Substitutions in a nanobody against ClpS

The target is the ATP-dependent Clp protease adapter protein ClpS from Cyanophyceae.

Target sequence: MATETVTRPETIRKIAPRYRVLLHNDDYNSMEYVVQTLMQVVNGLTQPQAVDIMMAAHASGCALVITCVQEHAEFYCEGLQSKGLTSTIEPES

Starting nanobody, numbered sequentially along its chain: EVQLVESGGGLVKPGGSLRLSCAASGRSIIDYLMAWFRQAPGKEREFVSAISVYLKTYYADSVKGRFTISRDNAKNSLYLQMNSLRAEDTAVYYCAAFLFVLENNIITLTEYWGQGTLVTVSS

Co-folded model of the target and the binder:
Amino acid sequence: MATETVTRPETIRKIAPRYRVLLHNDDYNSMEYVVQTLMQVVNGLTQPQAVDIMMAAHASGCALVITCVQEHAEFYCEGLQSKGLTSTIEPES
Amino acid sequence: EVQLVESGGGLVKPGGSLRLSCAASGRSIIDYLMAWFRQAPGKEREFVSAISVYLKTYYADSVKGRFTISRDNAKNSLYLQMNSLRAEDTAVYYCAAFLFVLENNIITLTEYWGQGTLVTVSS
Repeated sequence: MATETVTRPETIRKIAPRYRVLLHNDDYNSMEYVVQTLMQVVNGLTQPQAVDIMMAAHASGCALVITCVQEHAEFYCEGLQSKGLTSTIEPES
Repeated sequence: EVQLVESGGGLVKPGGSLRLSCAASGRSIIDYLMAWFRQAPGKEREFVSAISVYLKTYYADSVKGRFTISRDNAKNSLYLQMNSLRAEDTAVYYCAAFLFVLENNIITLTEYWGQGTLVTVSS
């Protein structure tokens, strides 16, 4: 069985649009739970990054967690929601 | 192991200014997220401001533009400059220190609180 790779230089102008994953303020969950959950779901986040996201959501009502392709954004958002955090996605632009 | 002592509270008229200080002892605050919280009579403690170890600052919407948090790690102290004070800023203000520790994929939080300093904003 043959596998074929197709290269399309110059014919691909726009790749799938990116989405922003947002964390919304939550007075129910503890600070350490929010930080823990962010790192578990978005395992590329460092502890300082997760603390910053938690603090930004607390202070301003909403914080950017990560920007990524829609499929990944949906995965992260659903992961955060499944652990009891309030999360949404929106197009980058 | 960290003791926090607030000072600088008092009575001030609306529109006035106060500068709160928090002296830390027992341990350096350099690795701590430092914060101010406040509690008005009959209300729950609420967030006011925080400053990270990397000097990133955070403010509750109700105080943005009026309050400025700062830290001086060499003096082991945290400050809150409060300008354009309003009656609704009346509260006991608490200094807090937070250390987040990651161990075996578990985040634990060690927190220390001061005794509070009273700020009264009244005509």

Nothing here has been assayed; every structure and every effect on binding is a model's prediction.

1. How would binding shift if the binder took on Ile106Ser, at a CDR3 position that only grazes the target's Gln36? It would probably stay much the same, so the starting design remains the incumbent, the best so far. Serine grazes Gln36 just as isoleucine does, which suggests that the larger, hydrophobic side chain contributes little here.

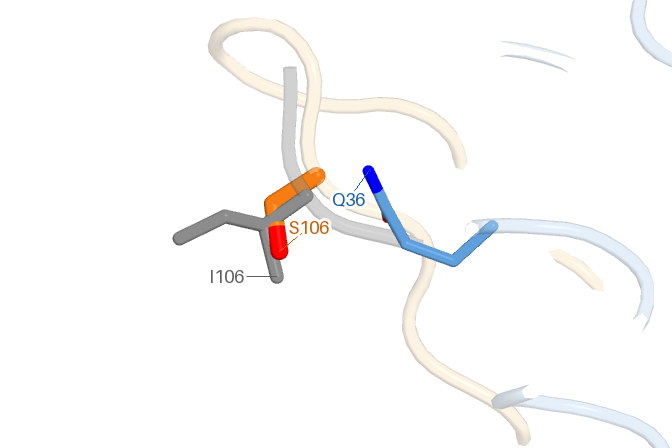
Ile106Ser in the binder, with the old side chain in gray, the new one in orange and the target's Gln36 in blue. Here and below, any dashes link polar atoms that lie close in one sampled model; some don't hold up in repeat predictions, and the text doesn't count them.

2. Does Phe98Val, which replaces a CDR3 ring resting against the target's Met31, improve recognition? No, predicted recognition is far worse. The variant cannot be placed reliably on the target, so there are no new contacts to read. Methionine packs well against aromatic rings, and valine is probably too short to fill the same space.

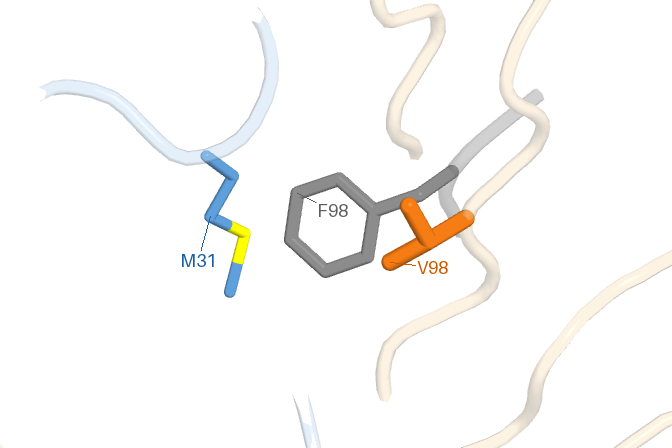
The binder's Phe98Val substitution beside the target's Met31.

3. How would you characterise the impact of Asn105His, at a CDR3 residue with a backbone hydrogen bond to the target's Gln36? The modelled bound state is essentially unaltered, and the incumbent stays. Histidine makes the same bond, as one might expect when the main chain supplies the contact.

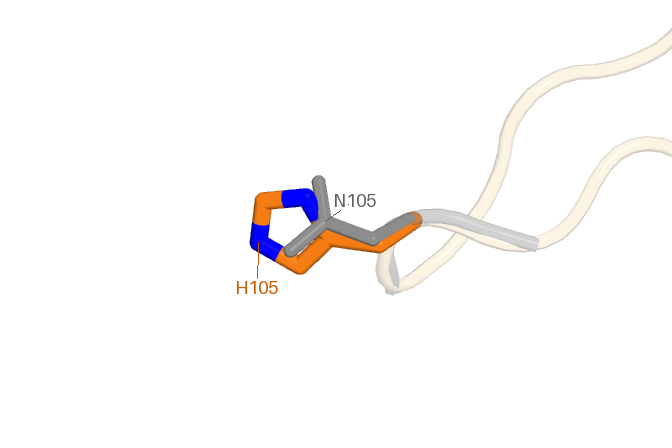
A close view of Asn105His in the binder.

4. In CDR2, Tyr58 hydrogen-bonds to the target's Asp52 and lies against its Met55, Ala56 and Ala59. What is your verdict on Tyr58Glu: a help, a hindrance, or neither? A hindrance to predicted binding. Glutamate still lies against the methionine and both alanines, but the hydrogen bond is gone. The likely cost is a negative charge placed on a nonpolar patch, close to the already negative Asp52.

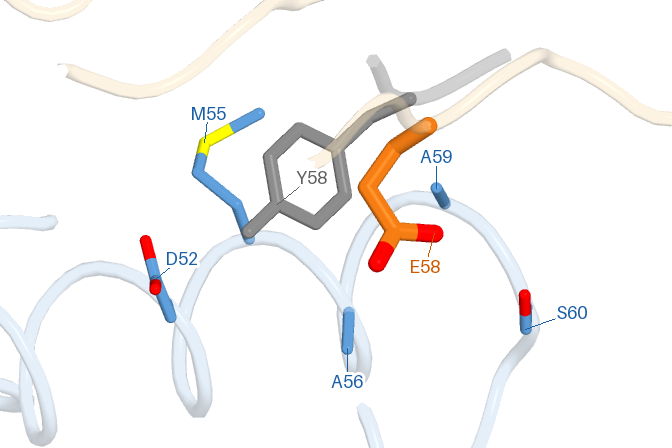
The binder's Tyr58Glu with the target's Asp52, Met55, Ala56, Ala59 and Ser60.

5. The binder's Leu33, in CDR1, leans on the target's Met55, while its Phe98 meets the target's Met31. How does Leu33Thr/Phe98Ile alter recognition? It is predicted to worsen greatly, and no dependable bound arrangement emerges. Both methionines are offered smaller partners, which plausibly loosens the packing. The result agrees with round 2, where the ring is also removed, but the threonine's share cannot be separated out.

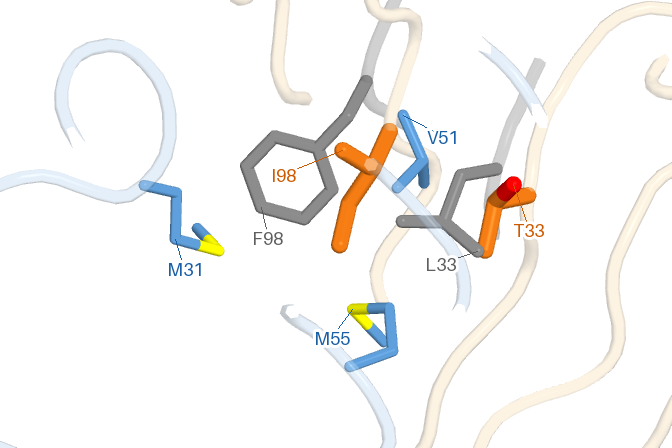
The binder's Leu33Thr/Phe98Ile with the target's Met31, Val51 and Met55.

6. What would happen to binding with Tyr58Leu, which removes the CDR2 tyrosine that bonds to the target's Asp52 and covers its Met55, Ala56 and Ala59? It would probably not shift, and the incumbent is retained. Leucine holds on to Met55 and Ala56 while giving up Ala59 and the hydrogen bond. Nonpolar cover for this stretch of helix therefore seems to matter more than the bond does.

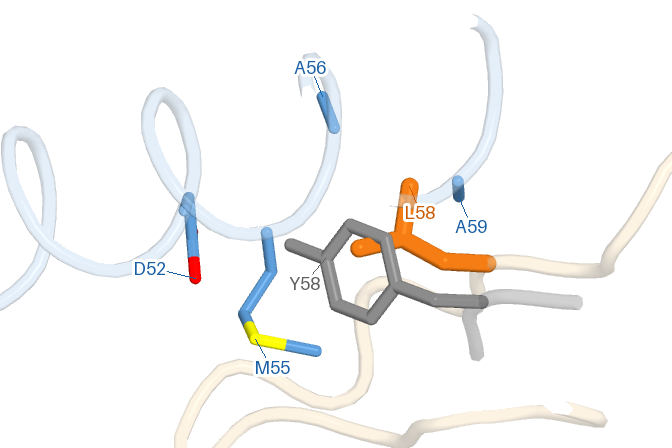
Tyr58Leu in the binder, facing the target's Asp52, Met55, Ala56 and Ala59.

7. Does Tyr58Phe, which takes only the hydroxyl from the tyrosine bonded to the target's Asp52, confer better recognition? Yes, predicted recognition improves, and this variant becomes the incumbent. Phenylalanine rests against the target's Asp52, Met55 and Ala56 without a hydrogen bond. A hydroxyl must shed water to enter an interface, and this one's bond may not repay that cost, whereas the bare ring still offers a broad packing surface.

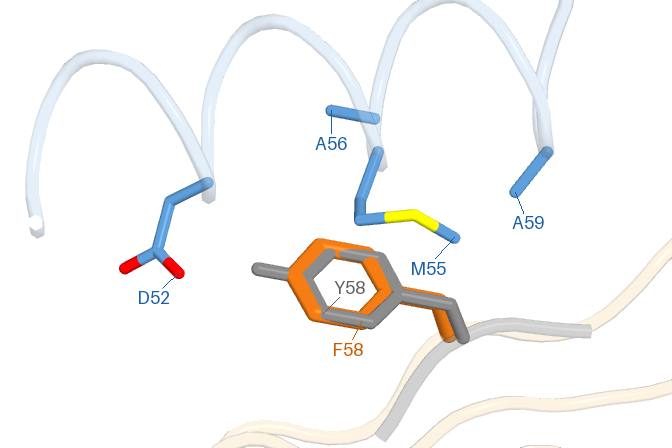
Tyr58Phe in the binder, alongside the target's Asp52, Met55, Ala56 and Ala59.

8. In CDR2, Ser52 just brushes the target's Asp52, and Phe58 now sits on the target's Asp52, Met55 and Ala56. What does Ser52Arg/Phe58Val do to the bound state? It is predicted to be strongly destabilised. Arginine forms a salt bridge with Asp52, but valine scarcely reaches the target's Met55 and Ala59. Elsewhere, the binder's Asp61 gains contacts with the target's Ala59 and Ser60, its Lys64 loses a bond to that serine, and its Tyr54 leaves the target's Pro48. Losing the ring may outweigh the salt bridge, or the bulky arginine may displace the binder.

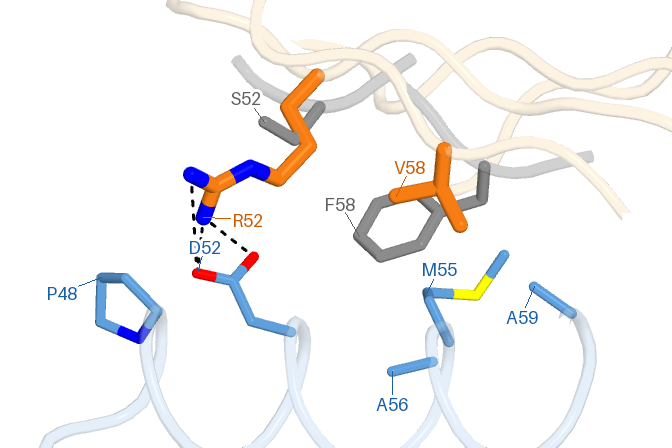
The binder's Ser52Arg/Phe58Val with the target's Pro48, Asp52, Met55, Ala56 and Ala59.

9. Ile107 in CDR3 nestles among the target's Glu32, Val35, Gln36 and Gln47, with a backbone hydrogen bond to Gln36. Is Ile107Glu a help, a hindrance, or neither? A severe hindrance in the prediction, which gives no trustworthy placement for the variant. The probable reason is that a carboxylate would have to be buried beside hydrophobic Val35 and near the like charge of Glu32.

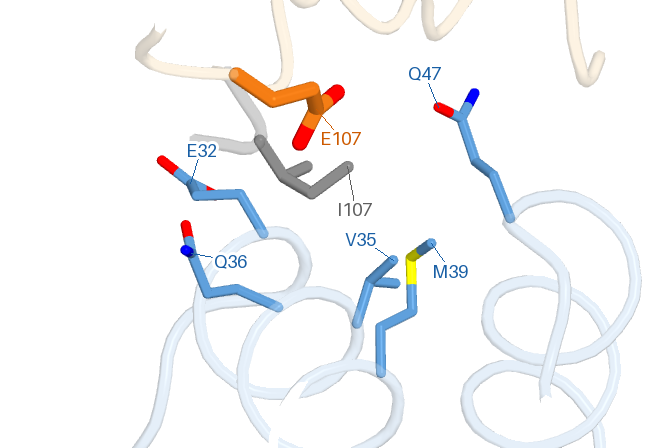
The binder's Ile107Glu, laid onto the earlier design's pose, with the target's Glu32, Val35, Gln36, Met39 and Gln47.

10. The target's Met55 is contacted by the binder's Leu33 and, faintly, by Ala50 in CDR2. How does Leu33Tyr/Ala50Leu change the way the target is recognised? Computed recognition worsens sharply. Leu50 now presses on Met55, and Tyr33 turns to the target's Val51. The binder also gains a salt bridge from its Lys56 to the target's Asp52, and a backbone hydrogen bond from its Leu109 to the target's Glu32. These contacts do not explain the loss, though crowding by two larger side chains is a possibility.

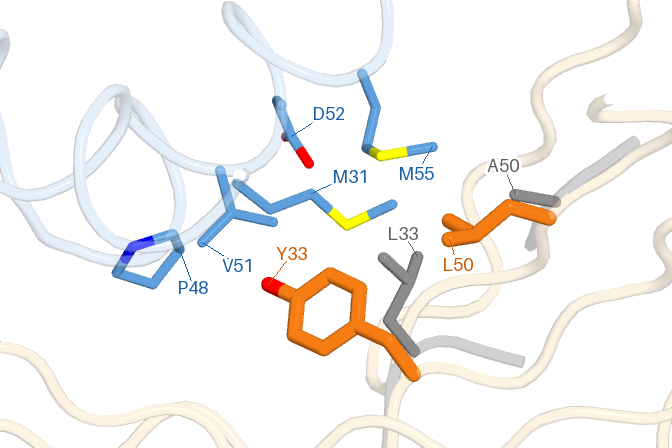
The binder's Leu33Tyr/Ala50Leu with the target's Met31, Pro48, Val51, Asp52 and Met55.

11. How would binding respond to Val101Thr, at a CDR3 position that skims the target's Gln47? It would probably strengthen, and the substitution joins Phe58 in a new incumbent. Threonine itself still only skims Gln47, but the binder's neighbouring Phe100 now packs against that glutamine, while its Lys64 loses a hydrogen bond to the target's Ser60. Threonine is shaped like valine but is more polar, so it may suit a partly exposed site and help the loop settle, although the contacts leave the cause uncertain.

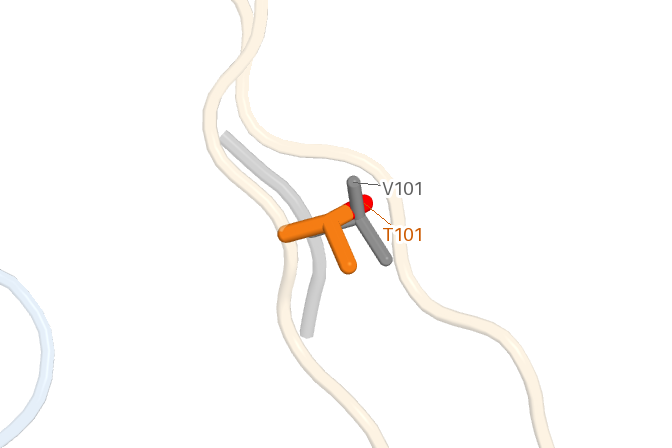
A close view of Val101Thr in the binder.

12. In CDR2, Tyr54 lies on the target's Pro48, and Lys56 makes glancing contact with the target's Asp52. Does Tyr54Thr/Lys56Ala improve recognition? Yes, it is expected to, and both substitutions pass into the incumbent. Thr54 hydrogen-bonds to Asp52, which Ala56 hardly reaches. A short side chain with a well-placed hydroxyl plausibly serves that carboxylate well, but this round alone cannot divide the credit.

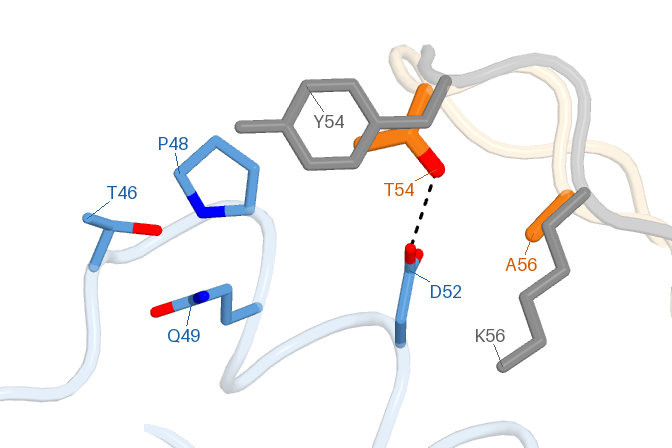
The binder's Tyr54Thr/Lys56Ala with the target's Thr46, Pro48, Gln49 and Asp52.

13. How would you describe the effect of Ala56Lys, which restores the binder's lysine where alanine hardly reaches the target's Asp52? The predicted bound state is about as stable as before, so the incumbent keeps alanine. Lysine lies against Asp52 without forming a salt bridge. Since either residue serves, the gain in round 12 most likely belongs to Tyr54Thr.

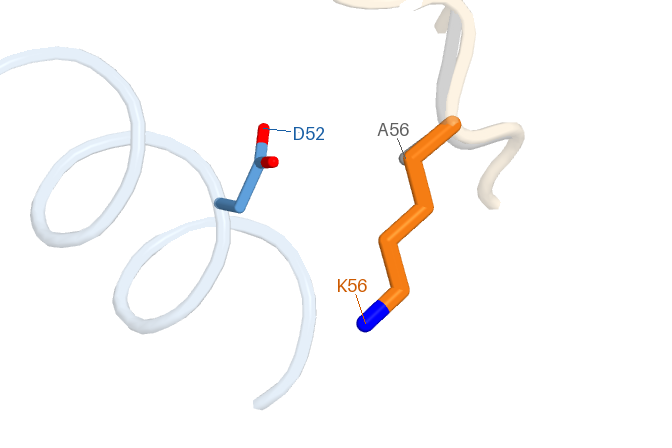
The binder's Ala56Lys beside the target's Asp52.

14. The binder's Ala56 sits at the fringe of the target's Asp52, and its Phe58 covers the target's Asp52, Met55 and Ala56. Would you call Ala56Val/Phe58Pro a help, a hindrance, or neither? A hindrance to modelled binding. Valine packs against Asp52, but proline only grazes the target's Met55 and Ala59, and the binder's Val53 loses contact with the target's Pro48. Proline is the likelier cause, since it removes the aromatic surface and constrains the backbone, though neither substitution is tested alone.

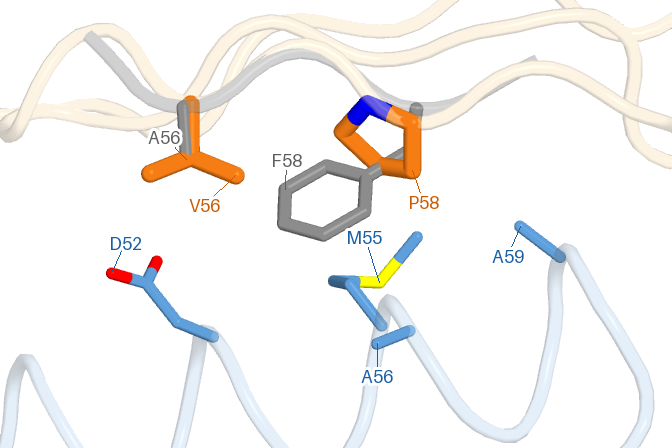
The binder's Ala56Val/Phe58Pro with the target's Asp52, Met55, Ala56 and Ala59.

15. How does Asn105Gly alter recognition, given that this CDR3 asparagine now only brushes the target's Gln36? Predicted recognition is practically unchanged, and the incumbent stands. Glycine makes faint contact with the target's Gln36 and Gln40. Taken with the histidine of round 3, this suggests that the side chain here does little for the interface.

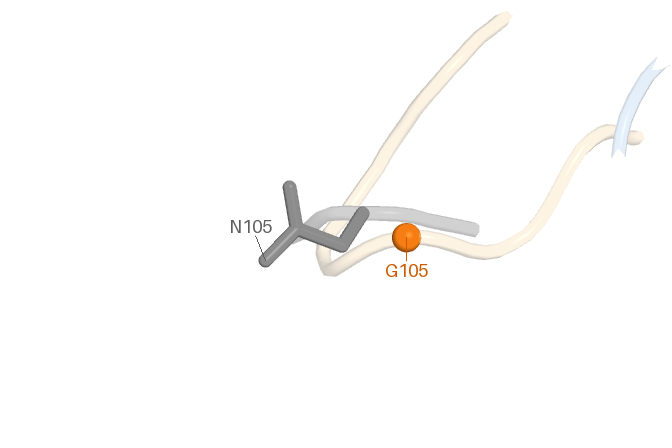
A close view of Asn105Gly in the binder.

16. In CDR3, Asn105 lightly touches the target's Gln36, and Thr110 has no lasting contact with the target. How would binding shift with Asn105Gly/Thr110Tyr? It would probably not shift, and neither substitution is kept. Gly105 brushes Gln36 and Tyr110 finds no steady partner, although the binder's Thr54 gains packing against the target's Asp52. A large ring presumably adds little where it has no target surface to cover.

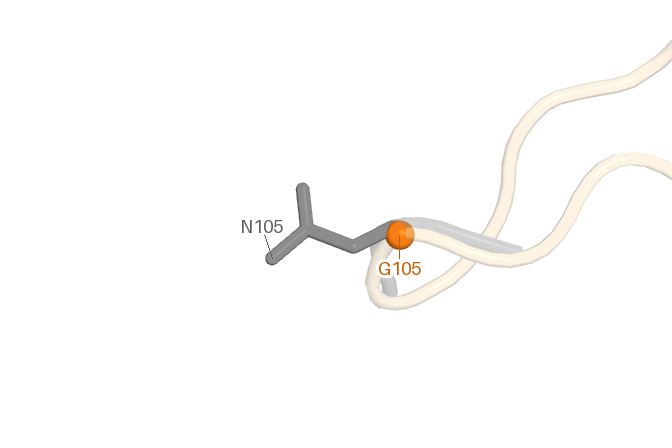
A close view of the binder's Asn105Gly, one substitution of the pair.

The best design overall is the incumbent from round 12, which carries Tyr54Thr/Lys56Ala/Tyr58Phe/Val101Thr. It ranks far above the starting nanobody in predicted binding, and its interface is modelled with confidence.

Final sequence: EVQLVESGGGLVKPGGSLRLSCAASGRSIIDYLMAWFRQAPGKEREFVSAISVTLATFYADSVKGRFTISRDNAKNSLYLQMNSLRAEDTAVYYCAAFLFTLENNIITLTEYWGQGTLVTVSS

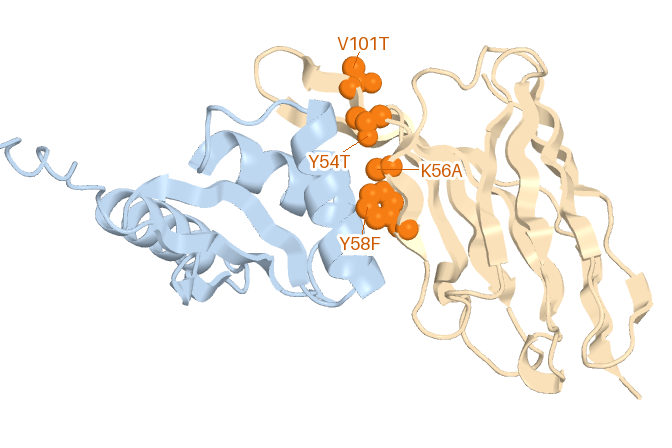
The whole final complex, with the target in pale blue, the binder in pale orange and the side chains that differ from the start as orange spheres.

What, then, does this target want from a binder? The predictions favor hydrophobic side chains laid over its helices. In CDR3, Phe98 covers the target's Met31, Leu109 meets its Met31 and Glu32, and Phe100 spans its Met31, Val35, Gln47, Val51 and Met54. The binder's Ile107 fits among the target's Glu32, Val35, Gln36, Met39 and Gln47. Backbone hydrogen bonds join Phe100 to Gln47 and Ile107 to Gln36. Around the target's Met55 gather the binder's Leu33, framework Phe47 and Phe58, where phenylalanine fares better than tyrosine or leucine. The roles of Phe47, Phe100 and Leu109 rest on modelled contacts alone, as no round varies them.

Around this core, the predictions favor small polar residues. The binder's Ser52 and Thr54 hydrogen-bond to the target's Asp52, and threonine is preferred to valine at binder position 101. In the final model, framework Lys64 also bonds to the target's Ser60. Binder positions 105, 106 and 110 tolerate the replacements tried, and position 56 accepts alanine or lysine.

The predictions count against a negative charge at binder position 58 or 107, and against shrinking Phe98. Paired substitutions that put valine or proline at 58, or that enlarge 33 and 50 together, also fare poorly. A new salt bridge or hydrogen bond is no guarantee of better predicted binding when the packing around the target's methionines changes with it.